A leucine on a helix of the target, a PepSY domain-containing protein from Rhodocyclaceae, lay against two aromatic rings of a nanobody, in a site that extended onto the neighbouring strands. Every structure and binding effect described here was inferred by computation, and none was observed in an experiment.

Target sequence: MKLHHLIVAASSVLMGTAAFAGPTCTETPESSWMPQTTMLRKLVDAGYTLERFQVTKGNCYELYGTDKDGNKVEIYHNPVDGSVVESKTKTKTKKS

Starting nanobody sequence: QLQLQESGPGLVKPSETLSLTCTVSGGSISSSGTAWGWIRQPPGKGLEWIGHIFAVGFAYYNPSLENRVTISVDTSKNQFSLKLSSVTAADTAVYYCARPGFQSKGRTTVAVRGQGTLVTVSS

Residues are numbered sequentially along each chain, without an antibody numbering scheme. In the binder's CDR1 loop, Gly33 and Ala35 formed backbone hydrogen bonds with target Phe53 and Glu51. From CDR2, Phe54 and Phe58 met the helical leucine, target Leu40, while binder Tyr60 lay against target Val44 and Leu50. CDR3 reached the target through Phe102 and Lys105. Each mutant was made from, and compared with, the best design up to that point, called the baseline.

## Mutant 1: V56H

The CDR2 replacement V56H was predicted to yield a far looser binder. Val56 had only grazed target Gln36, Thr37 and Leu40, and with histidine there the nanobody could not be placed reliably. The larger, more polar ring may have been hard to accommodate beside the helix.

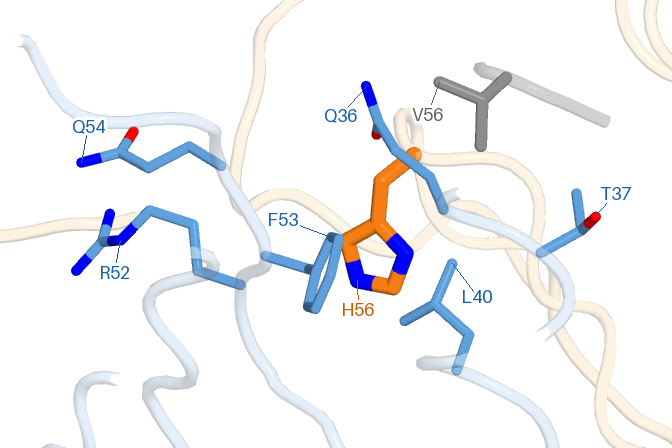
V56H laid onto the earlier pose, with the old side chain in gray, the new one in orange and target residues, including Gln36, Thr37 and Leu40, in blue. Throughout, dashed lines are the polar contacts of just the one model drawn; the text counts only contacts that most of the models share.

## Mutant 2: V56Q

The modelled interface for V56Q was far worse than that of the baseline. Glutamine is longer and more polar than valine, and no dependable binding arrangement emerged to show what became of the light contacts with the helix. Val56 stayed.

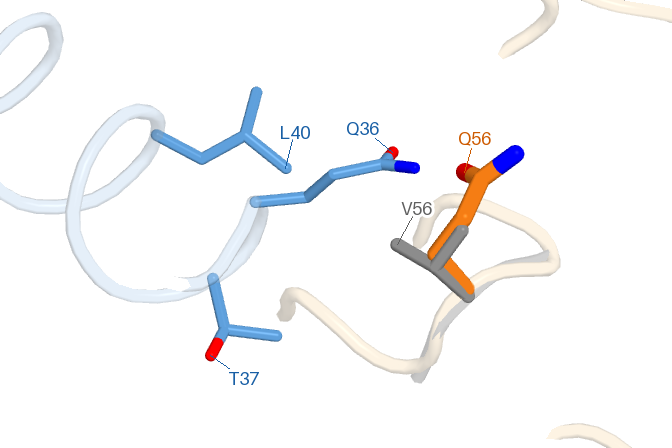
V56Q laid onto the earlier pose, beside target Gln36, Thr37 and Leu40.

## Mutant 3: S32G

With S32G, in CDR1, the predicted affinity for the target rose. Serine and glycine both merely brushed target Arg52 and Gln54, so the contacts did not explain the gain. Glycine permits backbone angles that other residues disfavor, and it may have let the loop settle more easily along the target strand. S32G was carried forward into the new baseline.

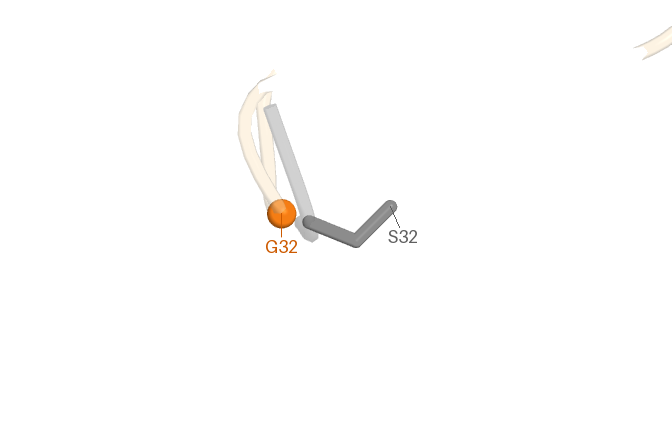
S32G, with no target residue near enough to be drawn.

## Mutant 4: F58Y

The computed affinity of the F58Y mutant came out far behind that of the new baseline. In CDR2, Phe58 had rested against Thr37, Leu40, Arg41 and Val44, along one face of the target helix. Tyrosine added only a hydroxyl, yet the mutant had no reliable placement. The patch may have lacked either room or a hydrogen-bonding partner for that group.

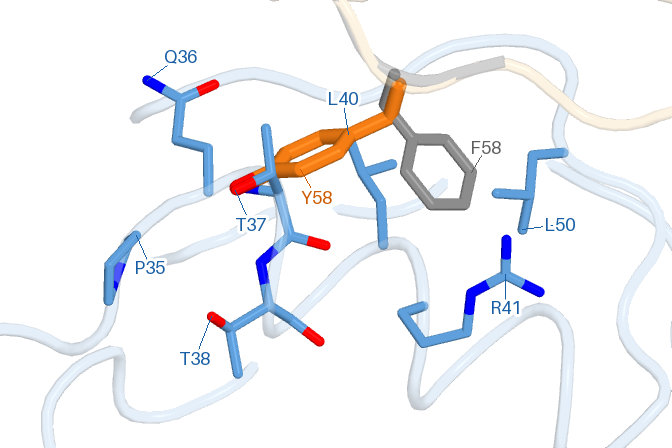
F58Y laid onto the earlier pose, near target residues including Thr37, Leu40 and Arg41.

## Mutant 5: G33I

G33I was expected to give a much weaker binder. The backbone of Gly33, in CDR1, had been hydrogen-bonded to that of target Phe53, whereas the isoleucine mutant gave no convincing complex. A branched side chain probably interfered with the loop's shape or its close approach to the strand.

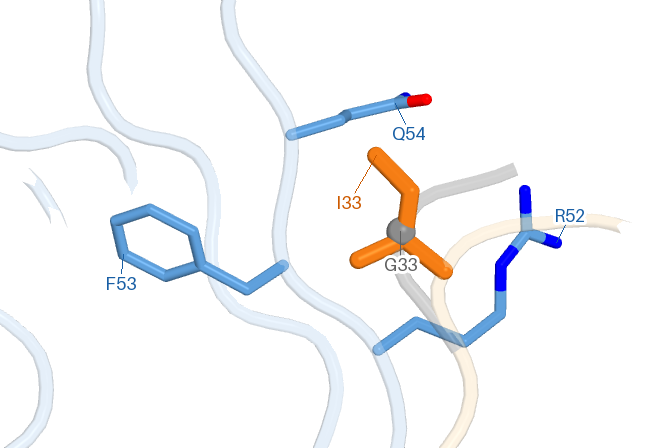
G33I beside target Arg52, Phe53 and Gln54.

## Mutant 6: G33Y

For G33Y, the predicted interface was much poorer than the baseline's. Tyrosine kept the backbone bond to target Phe53 and added packing against target Gln54, but the nanobody shifted on the site. The extra contact apparently did not repay the cost of fitting a side chain where there had been none.

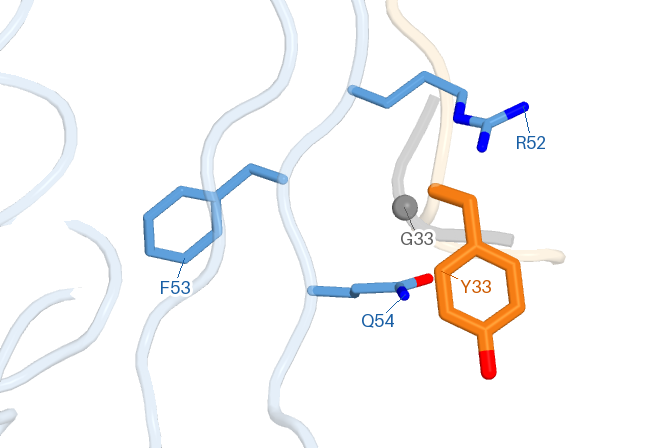
G33Y with target Arg52, Phe53 and Gln54.

## Mutant 7: F58G

With F58G, the computed affinity fell steeply. The replacement removed the whole side chain that had covered target Thr37, Leu40, Arg41 and Val44, and no trustworthy pose remained. Burying nonpolar surface is a major driving force for association, and its loss was the likely cause.

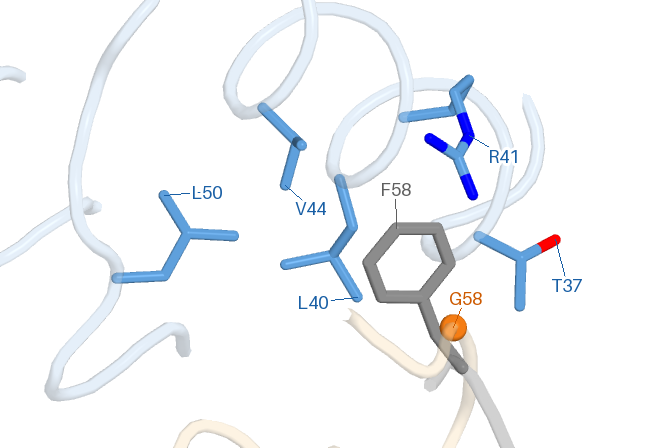
F58G laid onto the earlier pose, facing target Thr37, Leu40, Arg41, Val44 and Leu50.

## Mutant 8: F58A

Set against the baseline, F58A came out far behind in predicted affinity. A methyl group could not span the helix face as the ring had, and the binding geometry was again unresolved. Because alanine lacks glycine's unusual flexibility, the two mutants together pointed to the missing ring more than to a loosened backbone.

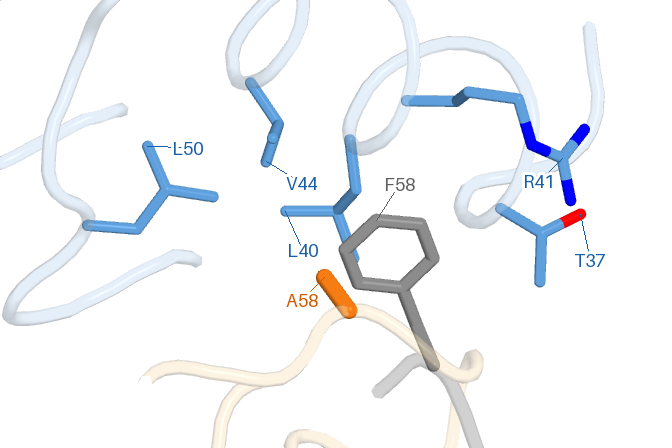
F58A facing target Thr37, Leu40, Arg41, Val44 and Leu50.

## Mutant 9: G33D

G33D yielded a far looser binder in the model. Aspartate preserved the backbone bond to target Phe53 but gained no contact, and the nanobody moved. Aliphatic, aromatic and now acidic residues had all fared badly, which suggested that the difficulty lay in having a side chain here at all.

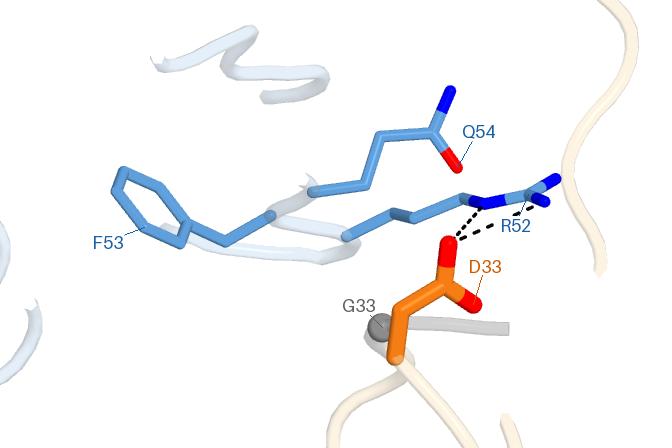
G33D next to target Arg52, Phe53 and Gln54.

## Mutant 10: V56Q with Gly32 present

The computed interface for V56Q, this time made in the S32G background, was worse than that of the baseline. Here Val56 packed against target Thr37, and glutamine exchanged that contact for a hydrogen bond to target Gln36. An exposed hydrogen bond competes with water, so it may have been worth less than valine's compact packing. Both backgrounds thus favored valine.

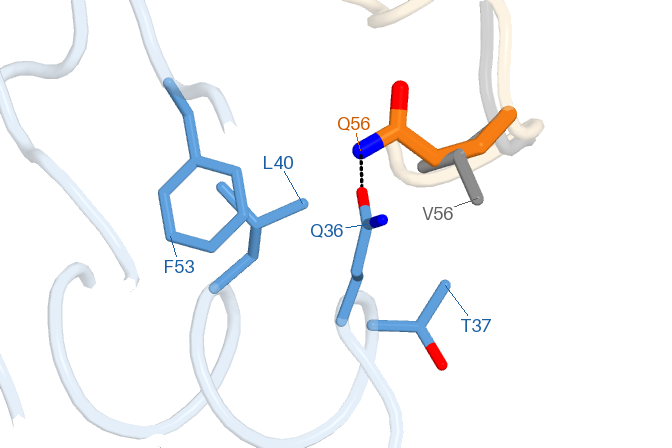
V56Q among target Gln36, Thr37, Leu40 and Phe53.

## Mutant 11: A59D

With A59D, in CDR2, the expected affinity dropped. Ala59 had made only glancing contact with target Arg41. Although an aspartate can pair with an arginine, this one touched it just as lightly and formed no salt bridge, while the nanobody changed position. The local contacts left the loss unexplained.

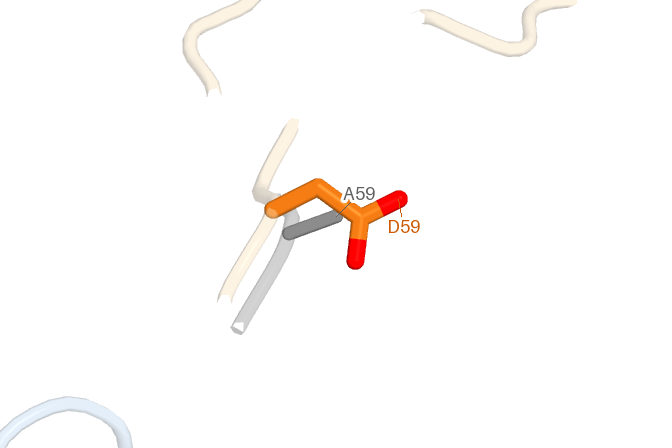
A59D, with no target residue close enough to appear.

## Mutant 12: F102P

The modelled affinity of the CDR3 mutant F102P trailed that of the baseline. Phe102 had lain against target Thr49, Leu50 and Glu51 in the starting design but held no consistent contact in this baseline. Proline skimmed target Glu51 and Lys72, and binder Phe54 gained packing against target Glu51. These changes did not account for the decline, though proline may have constrained the loop unfavorably.

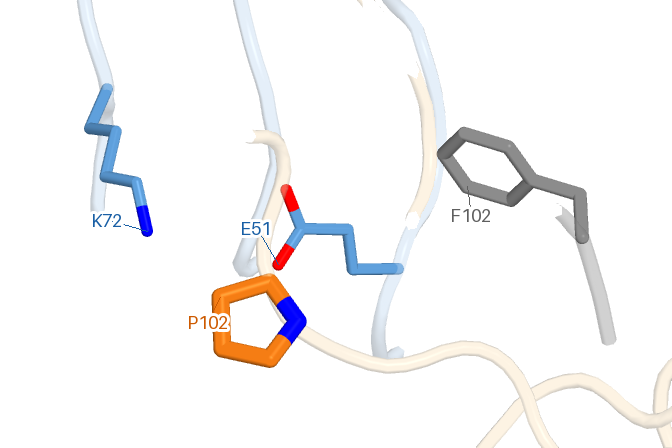
F102P, with the old binder laid onto the new pose, near target Glu51 and Lys72.

## Mutant 13: Y60N

Y60N was predicted to yield a looser binder. Tyr60, in CDR2, had done two jobs, packing against target Val44 and Leu50 and hydrogen-bonding to the backbone of that leucine. Asparagine kept only the Val44 contact. Its amide can form hydrogen bonds, but the side chain was presumably too short to bridge helix and strand.

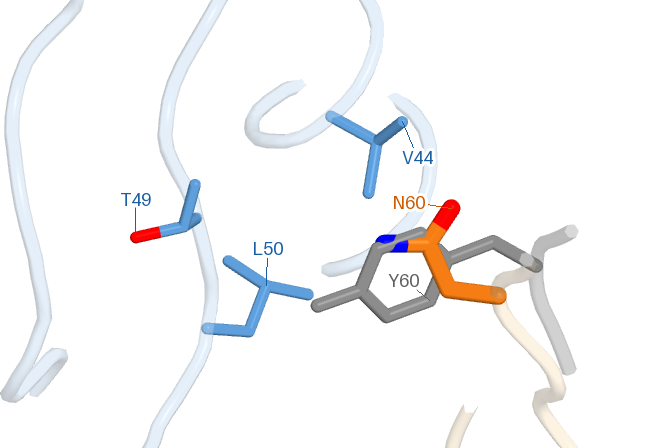
Y60N beside target Val44, Thr49 and Leu50.

## Mutant 14: G33N

The interface predicted for G33N was far worse than the baseline's. Asparagine retained the backbone bond to target Phe53, and it both packed against and hydrogen-bonded to target Gln54. The contacts alone therefore gave no reason for the loss. As with the other replacements of Gly33, strain or crowding in the loop was a plausible cost.

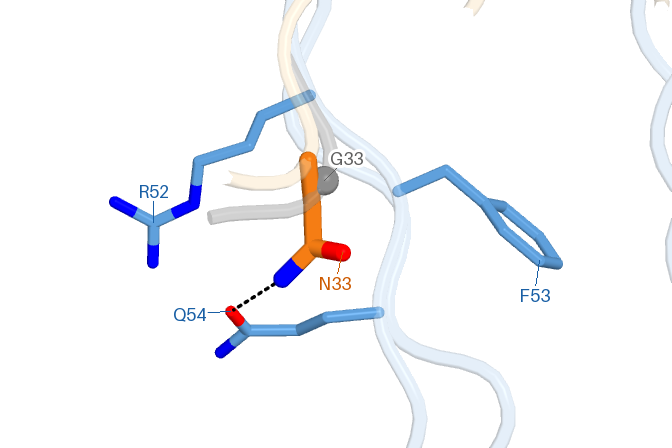
G33N alongside target Arg52, Phe53 and Gln54.

## Mutant 15: F58W

With F58W, the modelled affinity fell sharply. Tryptophan kept an aromatic side chain at the position that had faced target Thr37, Leu40, Arg41 and Val44, but the mutant could not be positioned with confidence. Taken with F58Y, this suggested that the helix face selected for the size and shape of a plain phenyl ring.

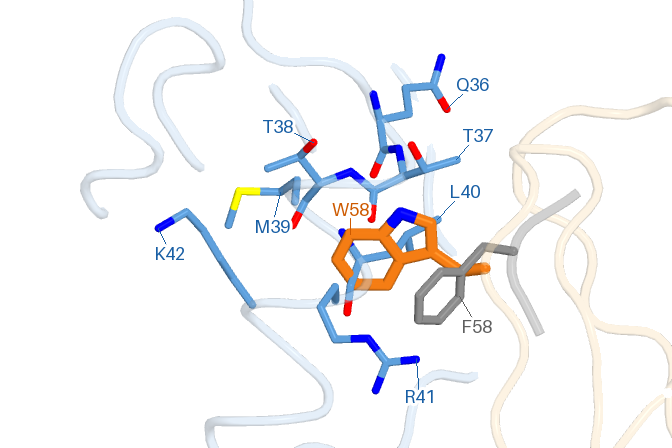
F58W laid onto the earlier pose, against the target stretch from Gln36 to Lys42.

## Mutant 16: A35K

In predicted affinity, the CDR1 mutant A35K came out behind the baseline. Ala35 had formed a backbone-to-backbone hydrogen bond with target Glu51. Lysine instead packed against target Leu50 and bonded to its backbone. Elsewhere, binder Gln103 gained contact with target Thr49, while binder Tyr60 lost its packing against target Leu50. The long side chain seemed to have won new contacts at the expense of better ones.

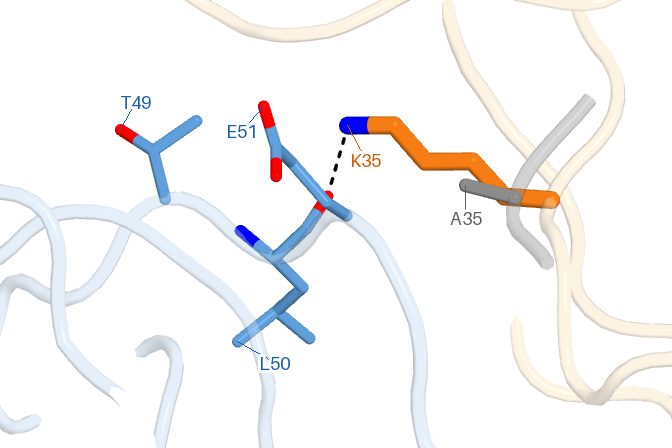
A35K near target Thr49, Leu50 and Glu51.

## Mutant 17: A35H

A35H gave a binder computed to be much weaker. Histidine hydrogen-bonded to the backbone of target Leu50 and Glu51 and packed against that glutamate, as binder Phe102 now did too. However, alanine's backbone-to-backbone bond was gone. Lysine had lost the same bond, so a small residue was probably needed for the two main chains to pair.

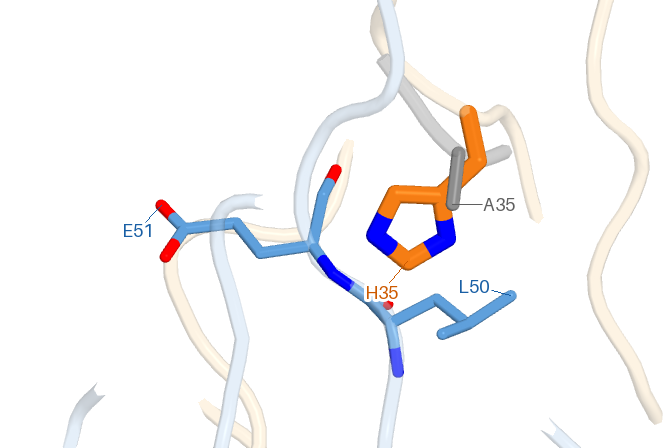
A35H beside target Leu50 and Glu51.

## Mutant 18: F58T

For F58T, the modelled interface was far poorer than that of the baseline. Threonine, short and partly polar, offered little to replace the ring on target Thr37, Leu40, Arg41 and Val44, and no credible complex was found. Smaller and larger replacements alike were consistent with a close fit between phenylalanine and the helix.

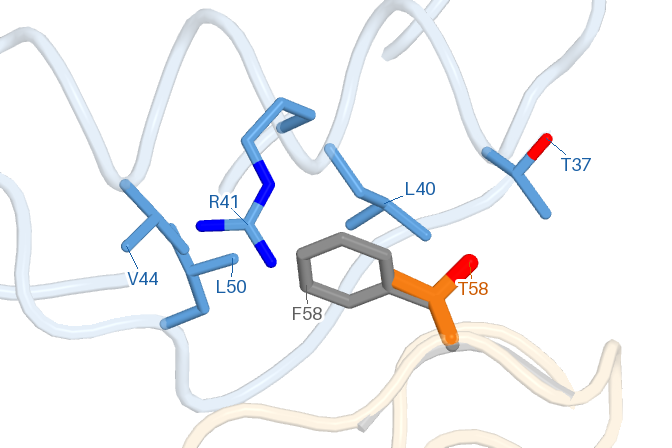
F58T laid onto the earlier pose, opposite target Thr37, Leu40, Arg41, Val44 and Leu50.

## Mutant 19: T34Y

With T34Y, in CDR1, the predicted affinity rose. In the baseline, Thr34 had only lightly touched target Glu51 and Arg52, whereas tyrosine packed against the arginine. An aromatic ring can lie along arginine's aliphatic stem or form a cation–π interaction with its charged end, and either could have contributed. T34Y was kept.

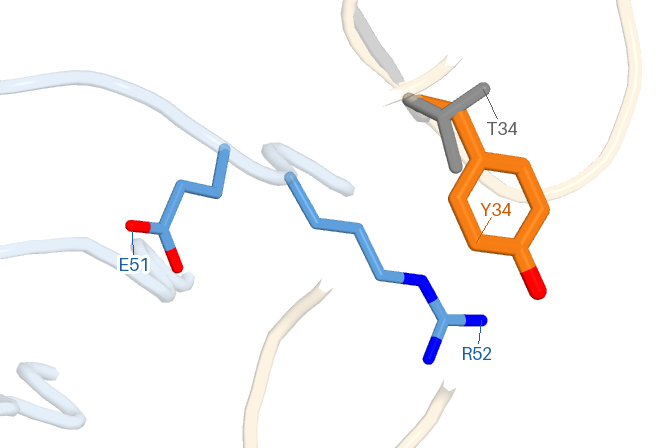
T34Y beside target Glu51 and Arg52.

## The resulting design

The best design overall carried S32G and T34Y, and it was predicted to bind far better than the starting nanobody. Its interface was modelled with moderate confidence.

Final sequence: QLQLQESGPGLVKPSETLSLTCTVSGGSISSGGYAWGWIRQPPGKGLEWIGHIFAVGFAYYNPSLENRVTISVDTSKNQFSLKLSSVTAADTAVYYCARPGFQSKGRTTVAVRGQGTLVTVSS

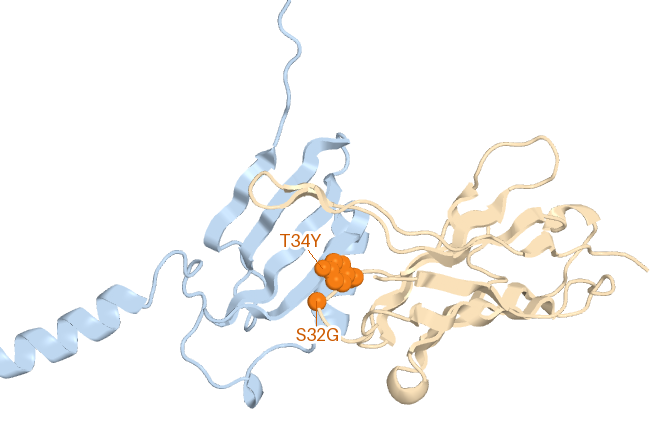
The whole final complex, with the target in pale blue, the binder in pale orange and the replacements S32G and T34Y as orange spheres.

Along the target strand, the predictions favored a CDR1 whose backbone could come close. That meant glycine at binder position 33, paired with target Phe53, and a small residue, alanine, at 35, paired with target Glu51. Glycine was also preferred to serine at 32, where its backbone bonded to target Arg52 in the final model. Position 34 had room for bulk, and tyrosine there lay against the same arginine.

Over the helix, the predictions favored close, largely nonpolar packing from CDR2: phenylalanine at 58, compact valine at 56, and tyrosine at 60 to reach both target Val44 and Leu50. Binder Phe54 contacted target Leu40, Leu50, Arg52 and Phe53, although no mutant tested it. In CDR3, Phe102 was preferred to proline and finally rested against target Glu51, Arg52 and Tyr64.

The changes to avoid in the binder, by these predictions, were adding a side chain at 33, enlarging 35, altering the ring at 58, placing larger polar residues at 56 or aspartate at 59, and shortening 60. New side-chain hydrogen bonds did not rescue the mutants that made them, and the models favored keeping the backbone pairing and fitted aromatic packing intact.